Designing a minibinder against the delta subunit of ATP synthase

The target, F0F1 ATP synthase subunit delta from Eubacteriales, or possibly one domain of it: MTDADKGVLLEVITPREMFYSGQVEMVVVPTTDGEEGFMAHHVWCVKLLAEKGRVKIRETGAKDLKIIDIKGGHVDIKDRFVVYTDEAEWAEED

The starting binder, a helical protein of 86 residues: SSDNIYVRKLREDMQERPNLKDQMRRMAEEKIAELKAAGDEERAKKVEEALKAFEEAMGKWEANPDDDEVLVGGVKALMAALRAAQ

Backbone model:
Amino acid sequence: MTDADKGVLLEVITPREMFYSGQVEMVVVPTTDGEEGFMAHHVWCVKLLAEKGRVKIRETGAKDLKIIDIKGGHVDIKDRFVVYTDEAEWAEED
Amino acid sequence: SSDNIYVRKLREDMQERPNLKDQMRRMAEEKIAELKAAGDEERAKKVEEALKAFEEAMGKWEANPDDDEVLVGGVKALMAALRAAQ
Repeated sequence: MTDADKGVLLEVITPREMFYSGQVEMVVVPTTDGEEGFMAHHVWCVKLLAEKGRVKIRETGAKDLKIIDIKGGHVDIKDRFVVYTDEAEWAEED
Repeated sequence: SSDNIYVRKLREDMQERPNLKDQMRRMAEEKIAELKAAGDEERAKKVEEALKAFEEAMGKWEANPDDDEVLVGGVKALMAALRAAQ
């Protein structure tokens, strides 16, 4: 059983770097219409991201969420998820 | 890990997904319709202008696919205009 059977590749990209790349079971993105969650095999779409917000990630097999603060951009939902944002930094999860 | 990672990934997305441009256009068209229905003609006009610029940029990029700046510039400008219209 491989991690590919349980998740989807998420990439979070800024103009400076690929901030994050990992296999995730779920990602929640801060769209301009509210928070939306995505998992493997979701219908392909594009979503506009809020001017400021948090991307919430559950990595494949992980118990805890990882949270990335982002500023704007869009997310492309396909056979992998690509978040394009102007800025990204890790948020503290307690 | 070059300055071009964002550019390369966006180009790959556009090439791998034949309807991505159409989905971005539809986002703009839906926002324009929403703004006009709310009576906000000024914001609707701004989004219409950004959409026209986006279509021109996409046409230029399709005619010359090596022009990454036109592609990235068009997409980023459209997304910024849509966000400003919220």

The site lies largely on the target's strands, where Ile13, Val46, Leu48 and Tyr84 offer nonpolar surface alongside polar His74 and charged Glu11, Asp76, Lys78, Arg80 and Asp86. The binder meets it with helices 1, 2 and 4. Every structure here is computed, and every verdict on binding is a prediction from the modeled interface rather than a measurement. Each step makes swaps in the running best, initially the starting binder, and is judged against it.

What does Asp13→Gln do in the binder's helix 1?

Result: The swap is predicted to be damaging. Asp13 forms a salt bridge with target Lys78 and a hydrogen bond with Tyr84, although it sits near the like charge of Asp76. With glutamine, no reliable bound arrangement emerges. Losing the salt bridge may cost more here than easing the repulsion gains.

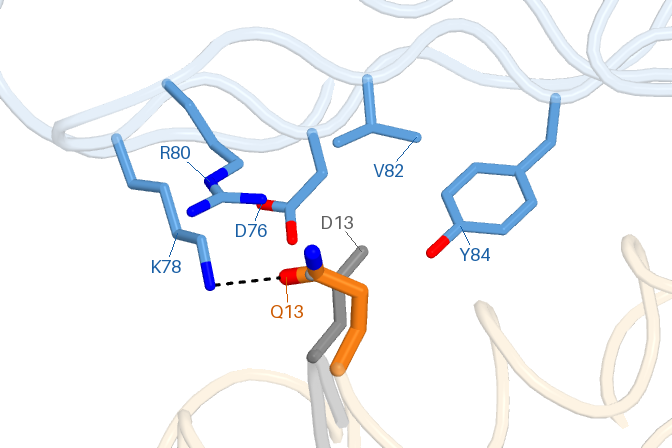
Asp13→Gln, with the old side chain gray, the new one orange, and target Asp76, Lys78, Arg80, Val82 and Tyr84 blue. Dashes in these pictures mark polar contacts in a single prediction; a bond that most other predictions lack is treated as absent in the text.

How about Leu82→Met, in helix 4?

Result: It is predicted to be tolerated, making no real difference, and the running best stays. Either hydrophobic side chain only grazes target Leu48, so little is at stake in the exchange.

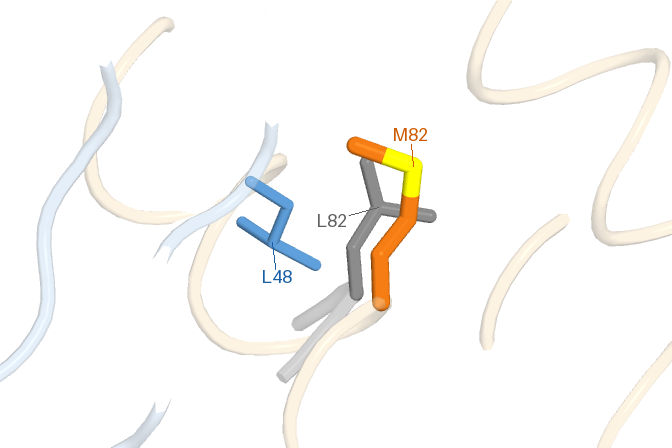
Leu82→Met beside target Leu48.

What comes of Asp13→Gln + Met79→Arg, in helices 1 and 4?

Result: The pair is predicted to be advantageous and becomes the running best. Gln13 gives up the salt bridge to target Lys78 but escapes the repulsion, and hydrogen bonds to His74, Asp76 and Tyr84. Binder Arg79 keeps methionine's packing against target Leu48 and His74, reaches Gly73, and adds a hydrogen bond to His74. Since Gln13 fares poorly alone, arginine may anchor a pose in which glutamine is useful, though the arginine swap is not tested by itself.

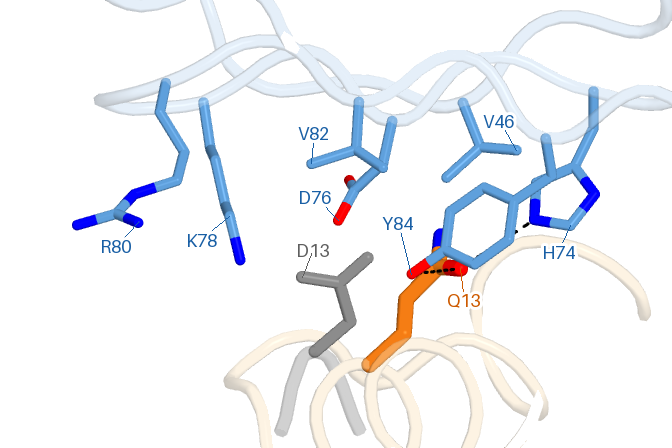
Asp13→Gln among target His74, Asp76, Lys78 and Tyr84.

Where does Arg79→Leu take the design?

Result: The change is predicted to be severely damaging, and the binder can no longer be placed with confidence. Leucine is hydrophobic, like arginine's stem, but is shorter and cannot hydrogen bond to target His74. This suggests that the long reach and charged tip matter.

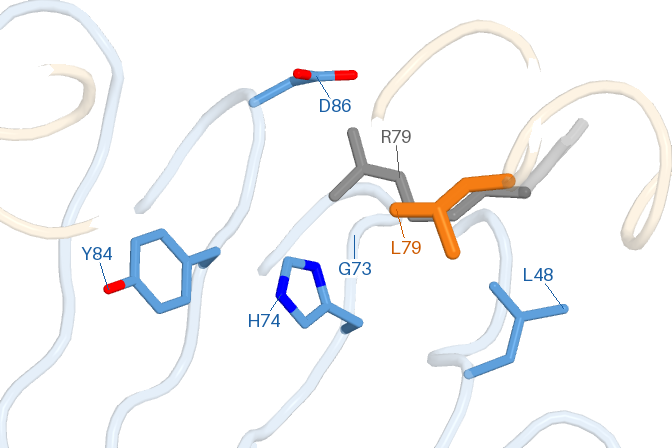
Arg79→Leu near target Leu48, Gly73, His74 and Asp86.

What happens with Tyr6→Arg, in helix 1?

Result: Arginine here is predicted to be highly damaging. The tyrosine lies against target Ile13, Thr14, Pro15 and Tyr84, and its replacement leaves the docking uncertain. A flexible, charged chain is probably a poor cover for this largely nonpolar patch.

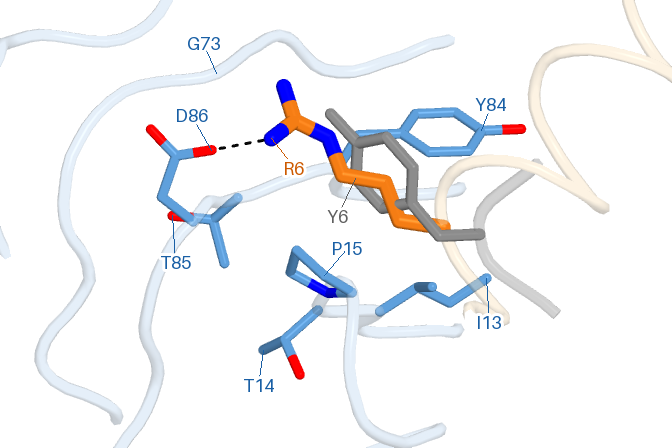
Tyr6→Arg with target Ile13, Thr14, Pro15 and Tyr84.

And Asn4→Leu, in the loop before helix 1?

Result: This is predicted to be strongly damaging. Asn4 hydrogen bonds to the backbone of target Pro15, which a leucine side chain cannot do. No dependable complex appears, so that bond may help pin the edge of the interface.

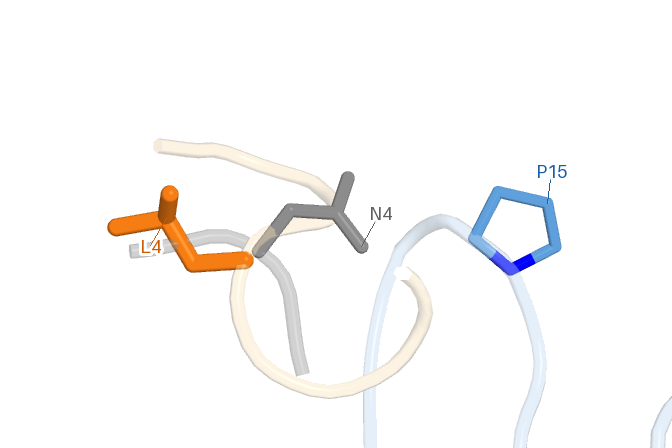
Asn4→Leu beside target Pro15.

How does Met27→Gln + Arg79→Leu fare, in helices 2 and 4?

Result: Together they are predicted to be very damaging, with no trustworthy binding geometry. Met27 rests on target Val46 and Leu48, where a polar amide may fit less well. But Leu79 causes a large setback alone, so glutamine's share is unknown.

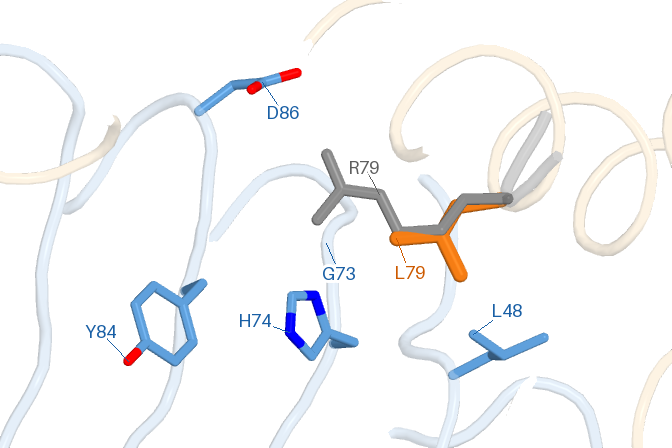
Arg79→Leu with target Leu48, His74, Tyr84 and Asp86.

What follows from Gln13→Lys, in helix 1?

Result: Lysine is predicted to be severely damaging, and the bound position becomes unclear. It might seem a natural partner for target Asp76, but it would bring positive charge near target Lys78 and Arg80. Glutamine's neutral amide both donates and accepts hydrogen bonds, which may better suit its partners His74, Asp76 and Tyr84.

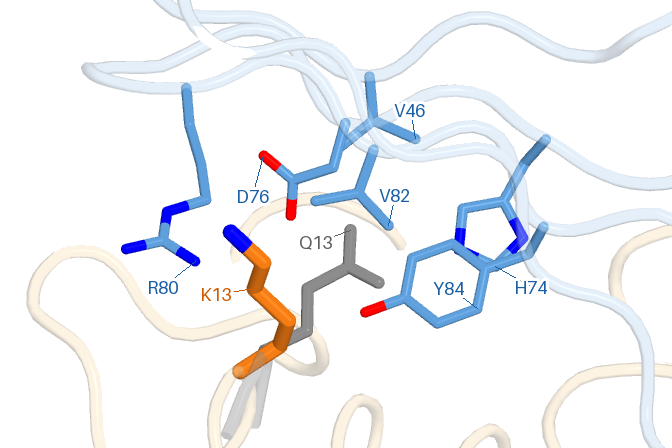
Gln13→Lys among target His74, Asp76, Arg80 and Tyr84.

What about Lys36→Arg, in helix 2?

Result: The swap is predicted to be advantageous and is carried forward. Both residues are positive and neither keeps a contact with the target, so the contacts do not explain the gain.

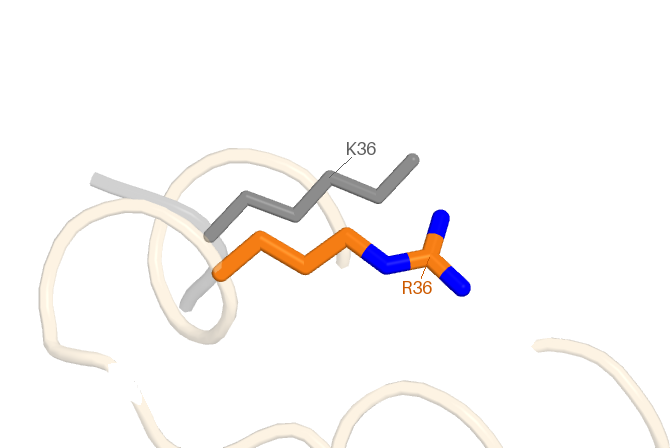
Lys36→Arg, with no target residue close enough to draw.

What is the effect of Val7→Leu + Asp66→Glu, in helix 1 and a loop?

Result: The combination is predicted to be strongly damaging. Neither position engages the target steadily, before or after. Binder Gln13 and Gln86 even gain hydrogen bonds, to target Asp76 and Thr32 respectively, the former a bond that comes and goes between models. The loss is unexplained and cannot be assigned to either swap.

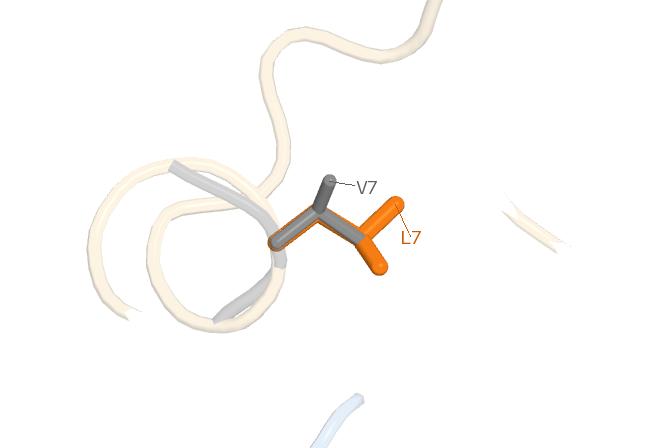
Val7→Leu, with no target residue within drawing range.

How does the design respond to Leu20→Ile + Gln86→Tyr, in helix 2 and at the binder's tail?

Result: These swaps are predicted to be highly damaging and yield no convincing complex. Beforehand, Leu20 leans on target His74 and Gln86 on Thr32. Isoleucine's branch near the backbone or tyrosine's bulk could spoil the fit, and the pair cannot tell us which.

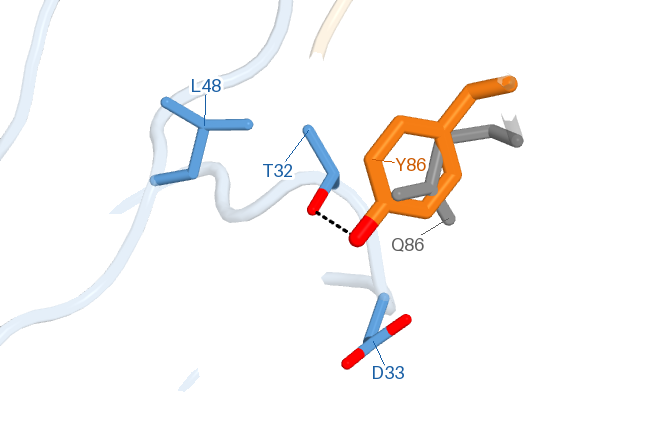
Gln86→Tyr near target Thr32, Asp33 and Leu48.

What would you expect of Met27→Val + Val47→Ile, in the binder's helices 2 and 3?

Result: The pair is predicted to be very damaging. Valine still touches target Leu48, as methionine does, and binder position 47 makes no lasting target contact either way. Elsewhere, binder Lys76 loses a salt bridge to target Asp86. Either swap might shift how the helices sit.

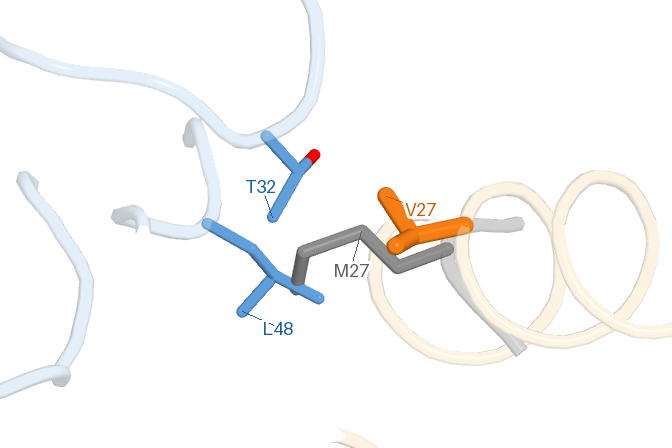
Met27→Val near target Thr32 and Leu48, with the old binder laid onto the new pose.

What does Tyr6→Leu bring to helix 1?

Result: Leucine is predicted to be severely damaging. It retains target Pro15 but loses Ile13, Thr14 and Tyr84, and binder Asn4 loses its hydrogen bond. With arginine also faring badly here, the patch seems to need the breadth of an aromatic ring.

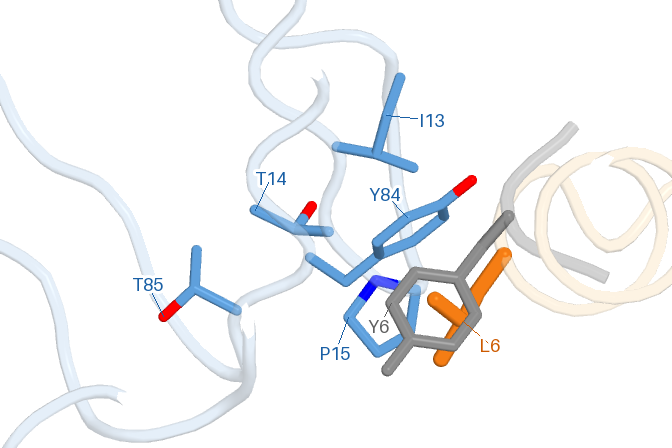
Tyr6→Leu with target Ile13, Thr14, Pro15 and Tyr84.

And Pro18→Gly, in the loop after helix 1?

Result: This change is predicted to be strongly damaging. Proline has no regular target partner, while glycine brushes target Lys78. Binder Glu16 stops packing against that lysine, although hydrogen bonds appear elsewhere. Proline's stiffness may help hold the neighboring helices in place, which flexible glycine would do poorly.

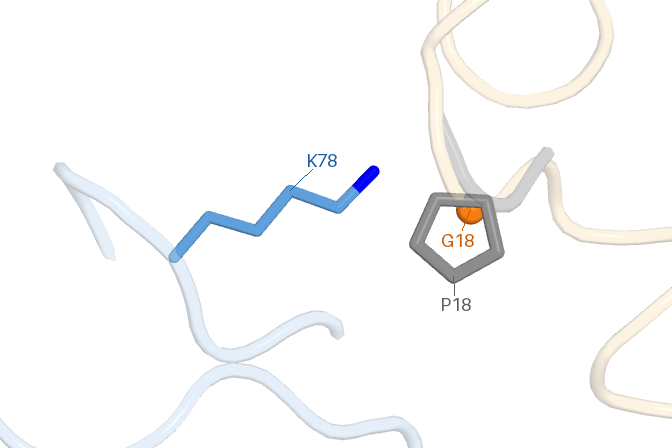
Pro18→Gly beside target Lys78.

What do we get from Glu16→Gly + Arg79→Phe, in helices 1 and 4?

Result: Jointly they are predicted to be highly damaging. Glycine forfeits Glu16's salt bridge and packing with target Lys78. Phenylalanine still lies against target Leu48 and His74, but lacks the hydrogen bond to His74 and the salt bridge to Asp86 that Arg79 makes in the running best. Lost polar contacts at either position could be responsible.

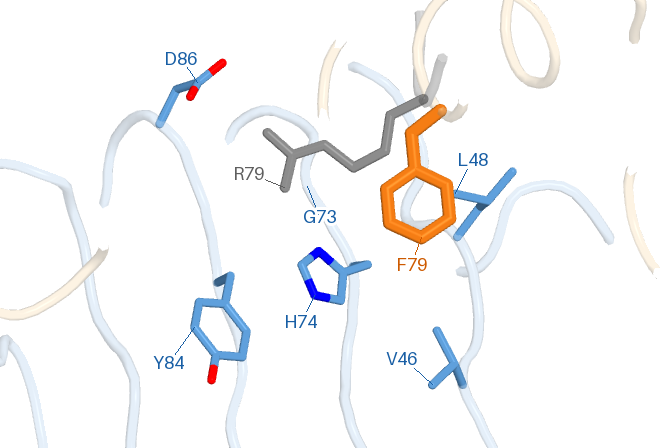
Arg79→Phe among target Leu48, Gly73, His74 and Asp86.

How about Val72→Leu, in helix 4?

Result: It is predicted to be damaging. Neither side chain has a persistent target contact, so the interface offers no explanation.

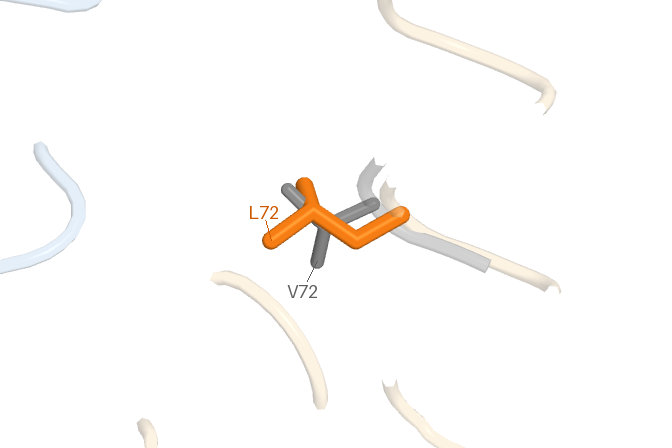
Val72→Leu, with no target residue near enough to show.

What happens with Trp61→Phe, in helix 3?

Result: The smaller ring is predicted to be advantageous and joins the running best. Neither ring holds a contact with the target, but the interface shifts. Binder Gln23 gains a hydrogen bond to the backbone of target Trp44, while binder Leu78 and Leu82 settle against target His74 and Val46 respectively. In exchange, binder Gln13 lets go of target Tyr84, and binder Glu16 loses its packing against Lys78. Repacking within the binder is a plausible cause.

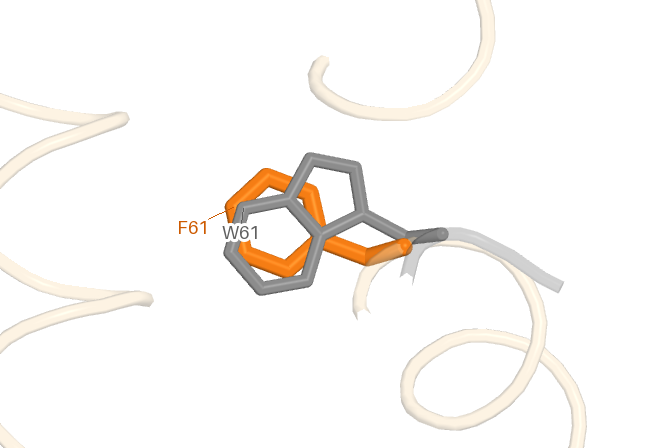
Trp61→Phe, with the old binder laid onto the new pose and no target residue close enough to draw.

What comes of Glu12→Gln + Met14→Phe, both in helix 1?

Result: The pair is predicted to be very damaging. Neither original residue contacts the target steadily, and of the new ones only Gln12 skims target Arg80. The Gln23 and Leu78 contacts just gained disappear, and binder Arg79 trades its hydrogen bond to target His74 for a salt bridge with Asp86. The harm looks indirect and could come from either swap.

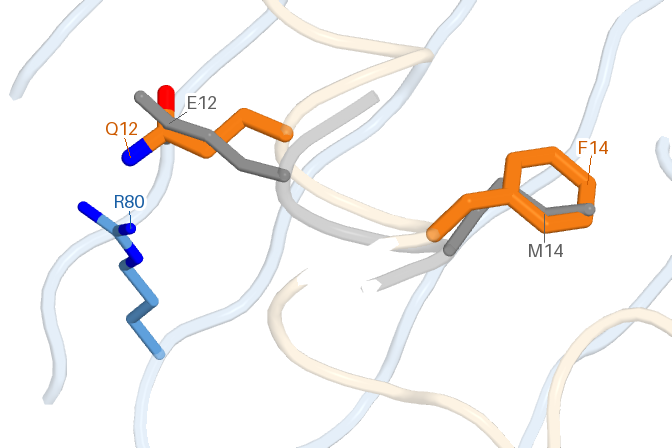
Glu12→Gln + Met14→Phe with target Arg80.

The best design overall carries Asp13→Gln + Lys36→Arg + Trp61→Phe + Met79→Arg. Its interface is modeled with confidence, and it is predicted to bind far better than the start.

Its sequence: SSDNIYVRKLREQMQERPNLKDQMRRMAEEKIAELRAAGDEERAKKVEEALKAFEEAMGKFEANPDDDEVLVGGVKALRAALRAAQ

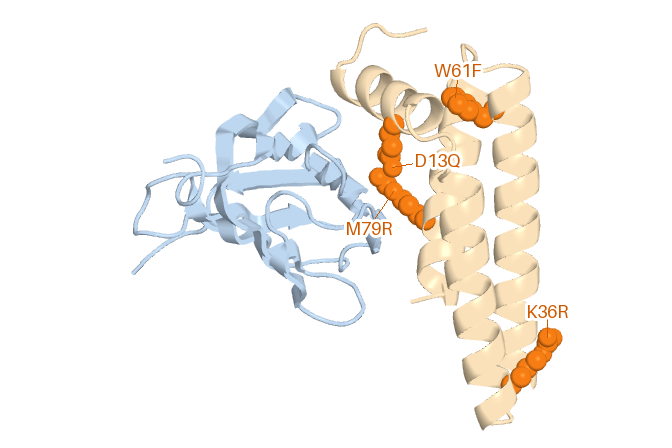
The final complex, with the target pale blue, the binder pale orange, and side chains that differ from the start as orange spheres.

So what does this target want from a binder? Along helix 1 and its preceding loop, the predictions favor a broad aromatic at position 6 over target Ile13, Pro15 and Tyr84, and a hydrogen-bonding side chain at 4 for the Pro15 backbone. Around target His74 and Asp76, they favor a neutral amide at binder position 13 together with arginine at 79, which combines packing with hydrogen bonding. In the final model, binder Lys9, Glu16 and Arg17 pair with target Glu11, Lys78 and Asp76 respectively, while helix 4 leucines cover target His74, Val46 and Leu48.

Away from the interface, the predictions favor arginine at binder position 36, phenylalanine at 61, proline at 18 and valine at 72. They argue against leucine at 4, 6 or 79, against positive charge at 6 or 13, and against assuming that a swap is harmless because it does not touch the target.